The target was SoxZ, a thiosulfate oxidation carrier complex protein from Campylobacterota.

Target sequence: MANMKIKASARNGIVKCKVMMKHDMLTYDQAKAKGTEANFITHITAKAGGKVVLDMSTSQFLSKNPLIKFDFSAEGLKAGDMLEMTWTDLSGKTVTESKEIKGL

Starting minibinder sequence: QILRISGLAVRSLELELKDPPVAVGDERIVAMDDADGKPGRYRARVERVTRDEDRVTVRLRFERLN

Backbone model:
């Protein structure tokens, strides 16, 4: 099963992105109720053409299997450039996946 | 306490959150680095909040001030 589903396309000089990250996002309260350890995504980075366009710290308040949408300028990007998504969770697991940005 | 955003070429951002204390029109001025690594000031405005039981979708718009 894929850890992320990534869509990225450029139109009218703007790249629009939709990223779903498959993750339980188990809070401290939920983990206690289940007799297990909390685990949730703590950091997300997006790079386009090798440049960071989004870098954020996240918390247990992000929903299960979180979907994020964001957009940024296509300036300086060219056909073949990739959107690279990286997340890290509380356990230290890091996942990176890339998708070609369509429409450049 | 909910998010810290530090890298910004992003114009808008939509997130799915667990019942955050936010309302449409809420604003914050934030200091973030631009794509070239230079500091800038941005207005982050809550543009939309959509609620579905325990999942709240929040849309933010960022506007560079200088």
């Amino acid at each position: 099963m894929a850890n992320m589903k990534i869509k990225a396309s450029a139109r009218n000089g703007i790249v629009k992105c939709k990223v779903m990250m498959k993750h339980d996002m188990l809070t401290y309260d939920q983990a206690k109720a289940k007799g297990t350890e909390a685990n949730f995504i703590t950091h997300i980075t997006a790079k386009a053409g090798g440049k960071v366009v989004l870098d954020m710290s996240t918390s247990q308040f992000l929903s299960k299997n979180p979907l994020i949408k964001f957009d940024f300028s296509a300036e300086g990007l060219k056909a073949g450039d990739m959107l690279e998504m990286t997340w890290t969770d509380l356990s230290g697991k890091t996942v990176t996946e890339s998708k070609e940005i369509k429409g450049l | 306490q909910i998010l810290r955003i530090s890298g910004l070429a992003v114009r808008s951002l939509e997130l799915e959150l667990k019942d955050p204390p936010v309302a449409v029109g809420d604003e914050r001025i934030v200091a973030m680095d631009d794509a070239d690594g230079k500091p800038g000031r941005y207005r982050a405005r809550v543009e939309r909040v959509t609620r579905d039981e325990d999942r709240v979708t929040v849309r933010l718009r960022f506007e560079r001030l200088n």

All structures, and every verdict on whether a change strengthened, weakened or preserved binding, were computed rather than measured.

In round 1, G7R was predicted to be a strongly affinity-enhancing change. Gly7, in the binder's first strand, had met the target only through backbone hydrogen bonding with Asp55. Arg7 kept that pairing and added a long side chain that lay against the target's Val52 and Asp55. The gain probably came from covering surface that glycine left bare, and a positive charge may also have suited the nearby aspartate. G7R was carried forward.

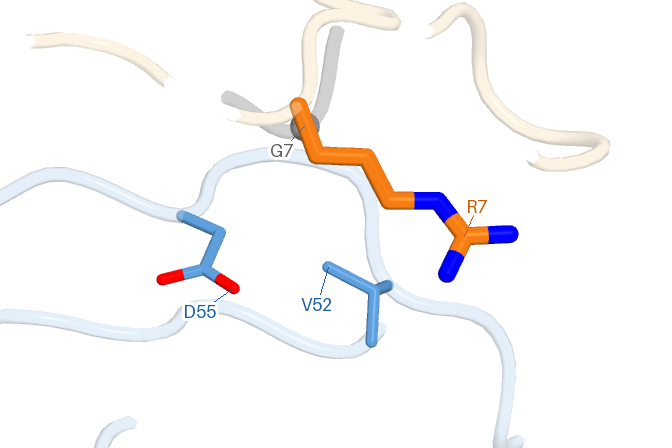
G7R beside target Val52 and Asp55, with the old residue in gray, the new side chain in orange and the target's residues in blue. Dashes in these pictures mark polar contacts in a single prediction; a bond that most other predictions lack is treated as absent in the text.

Round 2 tried L15F, and modelled target engagement fell far below that of the running best. Leu15, in the binder's second strand, had nestled against the target's Leu62 and Ile68, whereas Phe15 held only Leu62. Binder Glu14 also lost its salt bridge to target Lys69, and binder Glu16 lost hydrogen bonds to target Ser63 and Leu67, although binder Leu3 gained contact with target Thr58. The ring appeared too bulky for the site and likely disturbed the strand around it. Leu15 stayed.

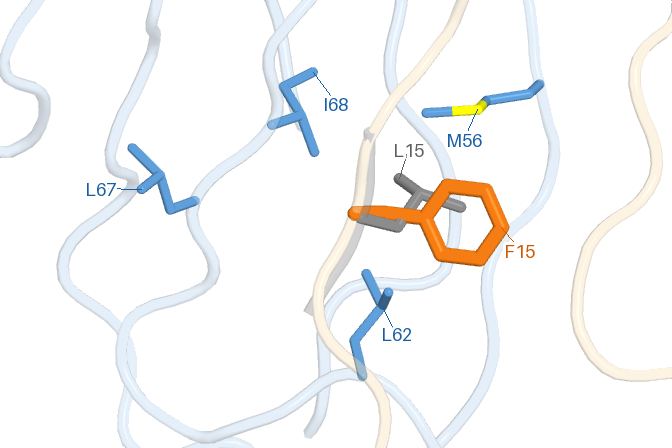
L15F with target Met56, Leu62, Leu67 and Ile68.

In round 3, S12I raised the binder's predicted affinity. Ser12, in the second strand, had hydrogen-bonded to target Asp71 through both backbone and side chain. Ile12 kept the backbone pairing and rested its side chain against Asp71. Nearby, binder Val10 shifted from target Leu54 to Asp71, binder Leu15 reached target Met56, and binder Arg11 gave up contact with target Ile14 and backbone pairing with Asp71. Isoleucine's preference for strands and its larger packing surface may have outweighed the lost hydroxyl. S12I joined G7R in the running best.

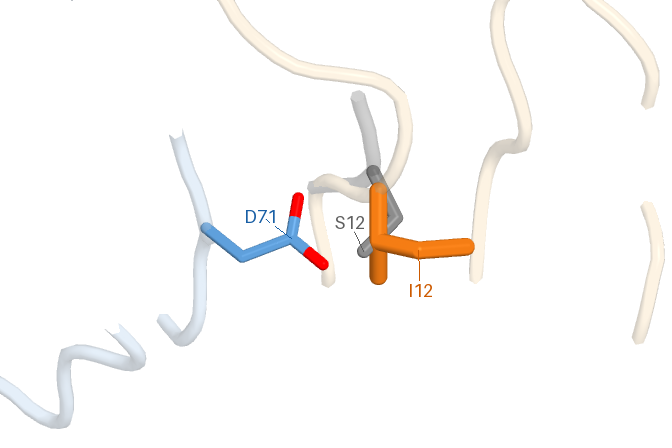
S12I next to target Asp71.

Introduced into the running best in round 4, R11D loosened modelled binding. Arg11, in the binder's second strand, had formed a salt bridge with target Asp71 and a hydrogen bond to it from the backbone. Asp11 only grazed that residue. Beyond removing those contacts, the change set one negative charge near another, and repulsion was a plausible cause of the loss. Arg11 was retained.

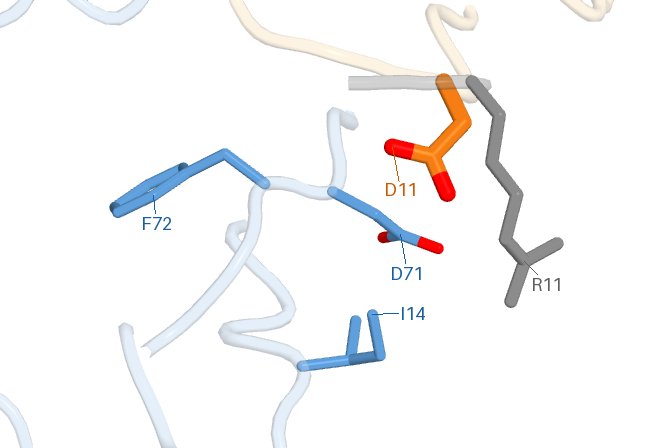
R11D with target Ile14, Asp71 and Phe72.

The E14R variant of round 5 looked, in the prediction, like a far worse binder than the running best. Glu14, in the binder's second strand, had paired with the backbone of target Lys69, lain alongside it and formed a salt bridge with it. Arg14 kept the pairing and packing but brought a positive charge close to the lysine. Among other shifts, binder Leu13 and Leu15 both came away from target Met56. Turning attraction into repulsion was the likeliest explanation, and the change was dropped.

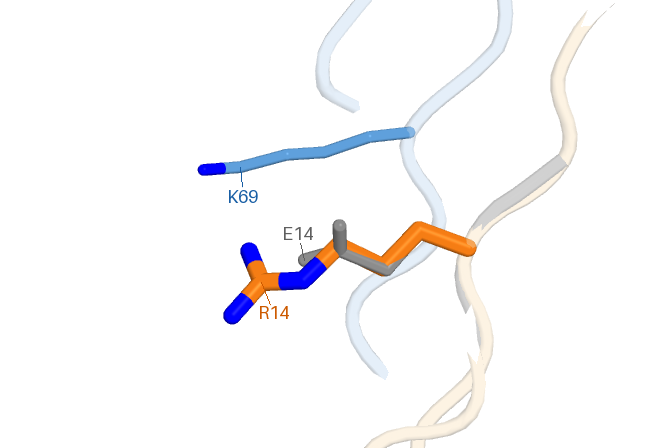
E14R alongside target Lys69.

In round 6, the computed binding outcome for L13V, set against the running best, was a loss. Leu13 had reached from the binder's second strand to target Met56. The shorter Val13 no longer did so and made only glancing contact with the target's Leu54, Lys69 and Phe70. Binder Leu3 picked up a contact with Met56, evidently without compensating. The position seemed to need reach as well as a nonpolar surface, and Leu13 remained.

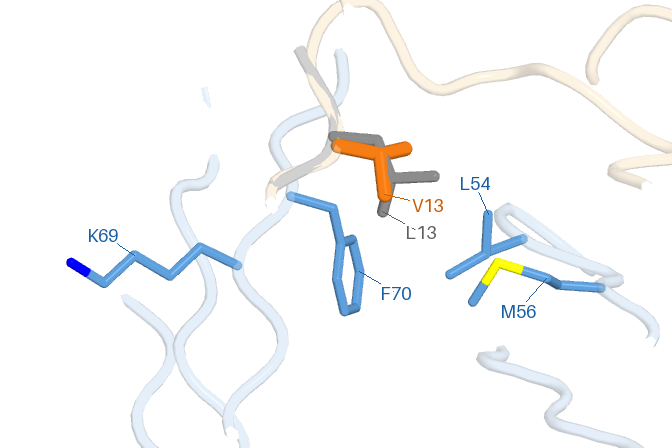
L13V among target Leu54, Met56, Lys69 and Phe70.

K18S, in round 7, was predicted to be a strongly affinity-reducing change. From the loop after the binder's second strand, Lys18 had hydrogen-bonded to the backbone of the target's Met25, Gln60 and Leu62 while lying against Thr27, Phe61 and Ser63. Ser18 retained only the backbone pairing with Phe61. Lysine carries a charged amino group on a long, flexible arm, well suited to a cluster of backbone carbonyls, and serine was presumably too short to reach them. The running best was unchanged.

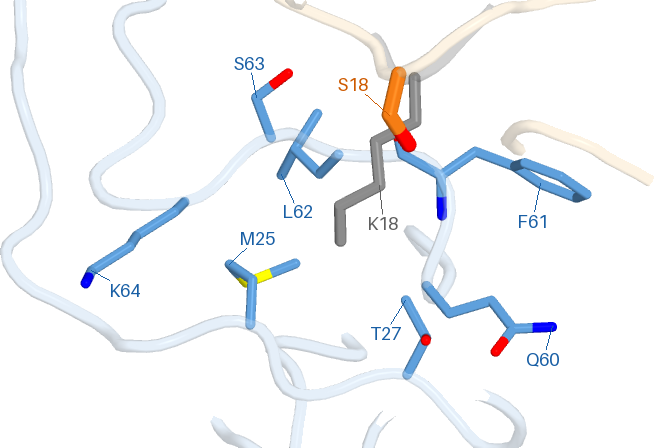
K18S with target Met25, Thr27 and the stretch from Gln60 to Lys64.

Round 8 tested I5V, and predicted target engagement was comparable to that of the running best. Ile5, in the binder's first strand, had touched target Met56, and Val5 did too. Elsewhere, binder Leu15 traded target Met56 for Leu62. Valine preserved the branched, nonpolar character of isoleucine, which suggested that the extra carbon mattered little. The change was not adopted.

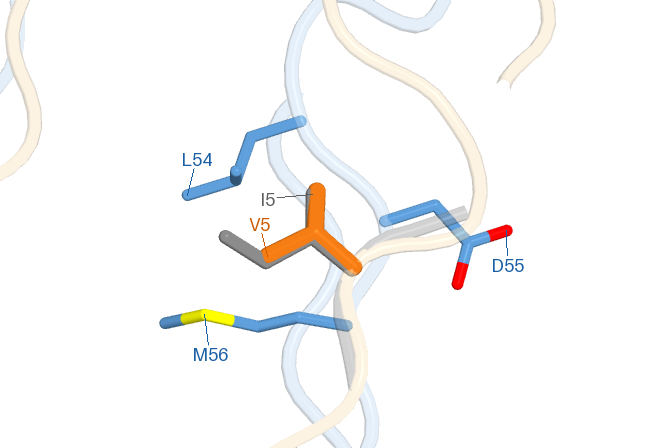
I5V near target Leu54, Asp55 and Met56.

In round 9, K18F lowered the binder's expected affinity. Phe18 kept this loop position's backbone pairing and packing with target Phe61, but lost lysine's hydrogen bonds to the target's Met25, Gln60 and Leu62 and its contacts with Thr27 and Ser63. Binder Leu15 also slipped off target Met56. The setback was smaller than with serine, yet a ring apparently could not stand in for the amino group. Lys18 was kept.

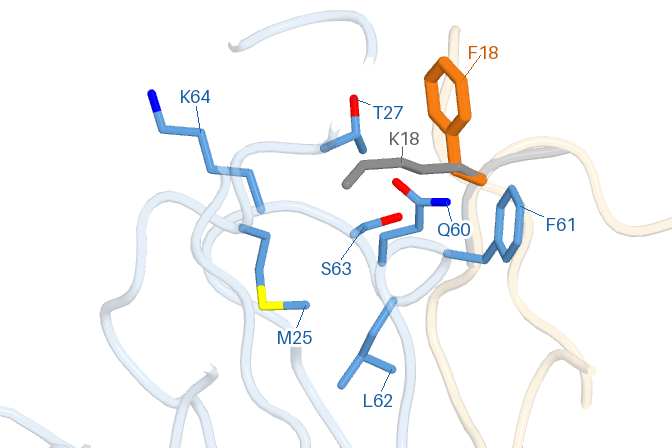
K18F beside target Met25, Thr27, Gln60, Phe61, Leu62 and Ser63.

Built into the running best in round 10, A9S preserved modelled binding. Ala9, in the loop between the binder's first and second strands, had paired with the backbone of target Val53 and rested against it. Ser9 did the same, and its hydroxyl found no new partner on the target. Either small side chain seemed adequate, and Ala9 stayed in place.

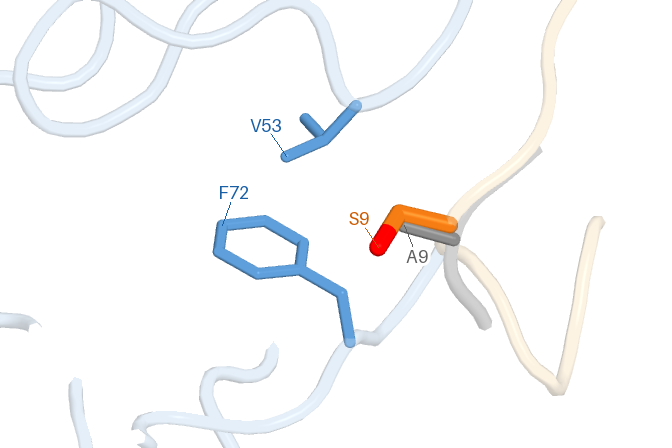
A9S with target Val53 and Phe72.

The K18Y variant of round 11 was predicted to bind far worse than the running best. Like phenylalanine, Tyr18 in the binder's loop held only the backbone pairing and packing with target Phe61. Its hydroxyl restored none of lysine's hydrogen bonds to the target's Met25, Gln60 and Leu62, again pointing to that network as what was missing. The contacts did not explain why tyrosine fared worse than phenylalanine. The change was discarded.

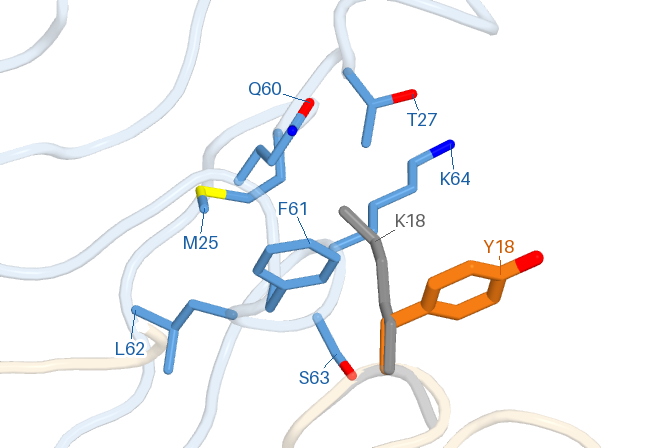
K18Y with target Met25, Thr27 and Gln60 through Lys64.

For R7K in round 12, the computed binding outcome against the running best was a wash. In the binder's first strand, Arg7 and Lys7 each leaned on target Val52 and paired with the backbone of Asp55. This suggested that the earlier gain over glycine came from something the two share, such as length or positive charge, rather than from arginine's particular head group. Arg7 was retained.

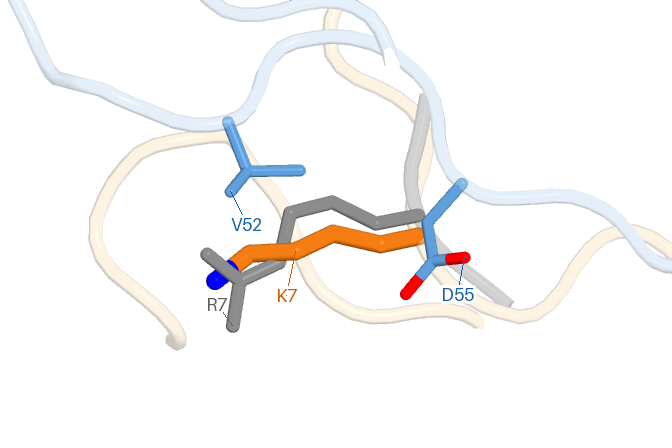
R7K next to target Val52 and Asp55.

In round 13, I5T was modelled as an affinity-reducing change. Thr5 still touched target Met56 from the binder's first strand, as Ile5 had, but the backbone of binder Ile2 lost its hydrogen bond to target Ser59. Threonine is close in size and shape to the tolerated valine, so polarity was the probable cause: a hydroxyl makes a poorer neighbour for methionine than a methyl group does. Ile5 remained.

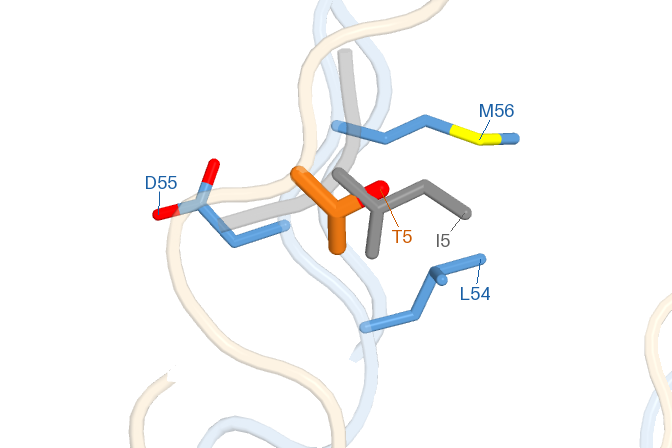
I5T alongside target Leu54, Asp55 and Met56.

Round 14 introduced L17K, and predicted target engagement was greatly reduced relative to the running best. Leu17, at the end of the binder's second strand, had sat against target Leu62, with its backbone hydrogen-bonded to Ser63. The variant could not be placed reliably on the target, so the contacts of Lys17 were unknown. A charge in place of a hydrophobic contact could have been costly, though that reading was tentative. Leu17 was kept.

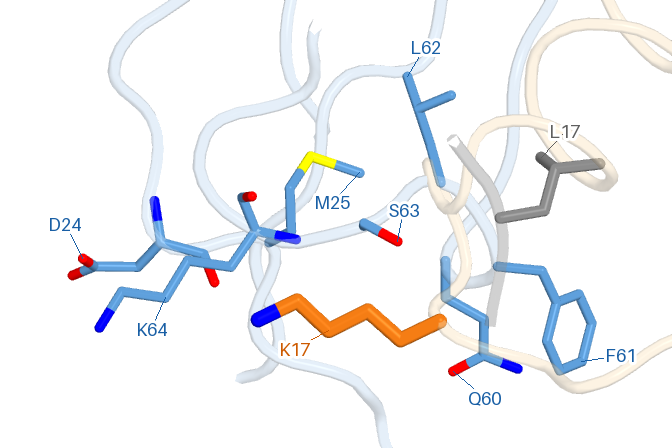
L17K laid onto the earlier design's pose, near target Asp24, Met25 and Gln60 through Lys64.

In round 15, M32A raised the binder's predicted affinity. Neither Met32 nor Ala32, in the binder's third strand, made consistent contact with the target. Elsewhere, binder Arg7 regained packing with target Asp55, binder Val10 returned to target Leu54, and binder Arg11 recovered backbone pairing with target Asp71, while binder Ile5 and Leu15 lost touch with target Met56. The smaller side chain may have let the binder's fold settle differently, but the contacts gave no direct explanation. M32A was carried forward with G7R and S12I.

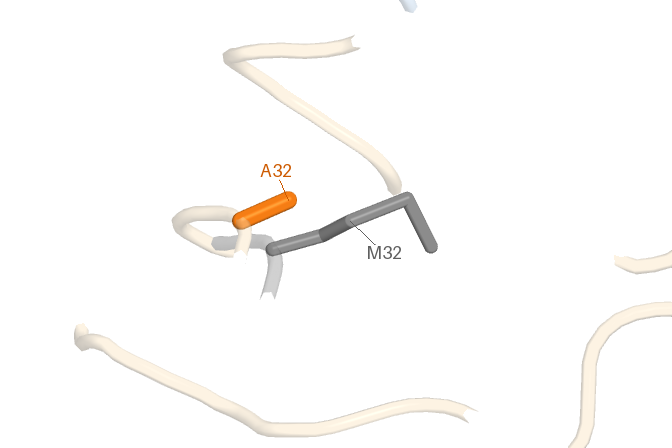
M32A, with no target residue near enough to be drawn.

Added to the new running best in round 16, R4T left expected binding about the same. Arg4, in the binder's first strand, had paired backbone to backbone with target Ser57, and Thr4 maintained that pairing. The position appeared to contribute through its main chain, which either residue could supply. Arg4 stayed.

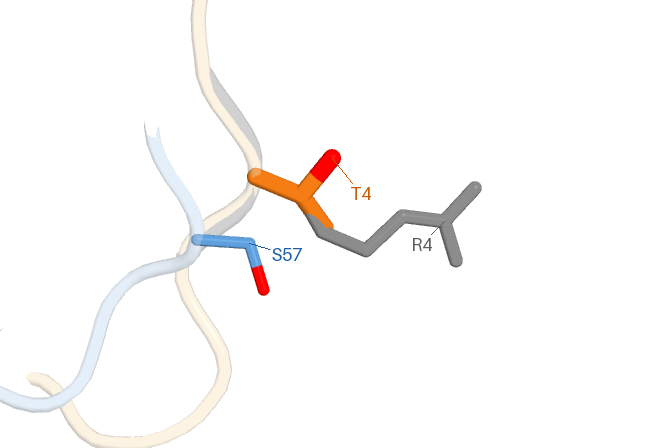
R4T beside target Ser57.

The R11T variant of round 17 looked, as modelled, like neither a better nor a worse binder than the running best. Thr11 kept the second strand's backbone pairing with target Asp71 but gave up arginine's salt bridge and further hydrogen bonding to that residue. The salt bridge therefore seemed dispensable, at least in this background, which supported repulsion as the reason for the earlier loss with aspartate. The change was not taken up.

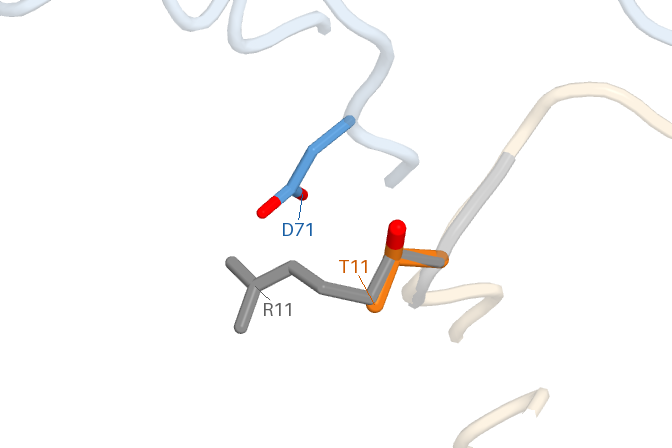
R11T next to target Asp71.

The best design overall was G7R+S12I+M32A, which was predicted to bind far better than the starting minibinder and had a confidently modelled interface.

Final sequence: QILRISRLAVRILELELKDPPVAVGDERIVAADDADGKPGRYRARVERVTRDEDRVTVRLRFERLN

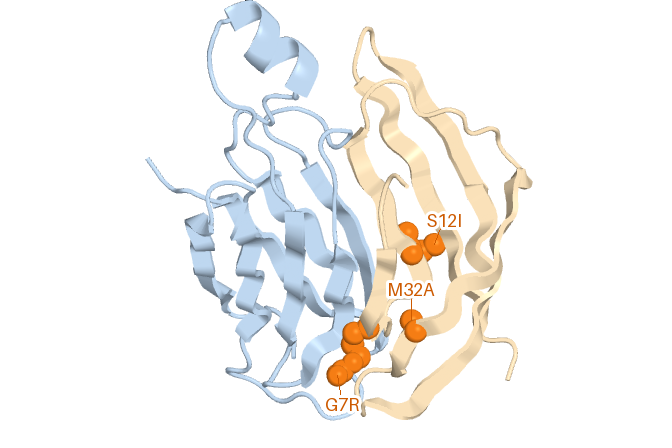
The whole final complex, with the target in pale blue, the binder in pale orange and the side chains that differ from the start as orange spheres.

The predictions favored a binder that paired its backbone with two stretches of SoxZ. The first strand and the following loop ran along target Val53 to Ser57, while the second strand and its following loop ran from target Asp71 and Lys69 to Ser63 and Phe61. Where backbone pairing dominated, there was some freedom: binder position 4 accepted threonine and position 9 serine. Binder Ser6, Val10, Glu16 and Arg55 also sat in the final interface, as did a salt bridge from binder Asp36 to target Lys51, but none was varied.

Among the binder's side chains, the predictions favored lysine at 18, reaching the backbone of target Met25, Gln60 and Leu62, and glutamate at 14 opposite target Lys69, although that salt bridge was absent from the final model. They favored leucines at 13, 15 and 17 over the hydrophobic surface of target Met56, Leu62 and Ile68, and nonpolar isoleucine or valine at 5. The predicted gains came from a long, basic side chain at 7 against target Val52, isoleucine at 12 beside target Asp71, and alanine at 32, away from the interface.

The models disfavored like charges facing each other, whether aspartate at binder position 11 near target Asp71 or arginine at 14 near target Lys69. They also disfavored a hydroxyl at binder position 5, a shorter side chain at 13, an aromatic ring at 15, a lysine at 17, and either a small or an aromatic replacement for Lys18.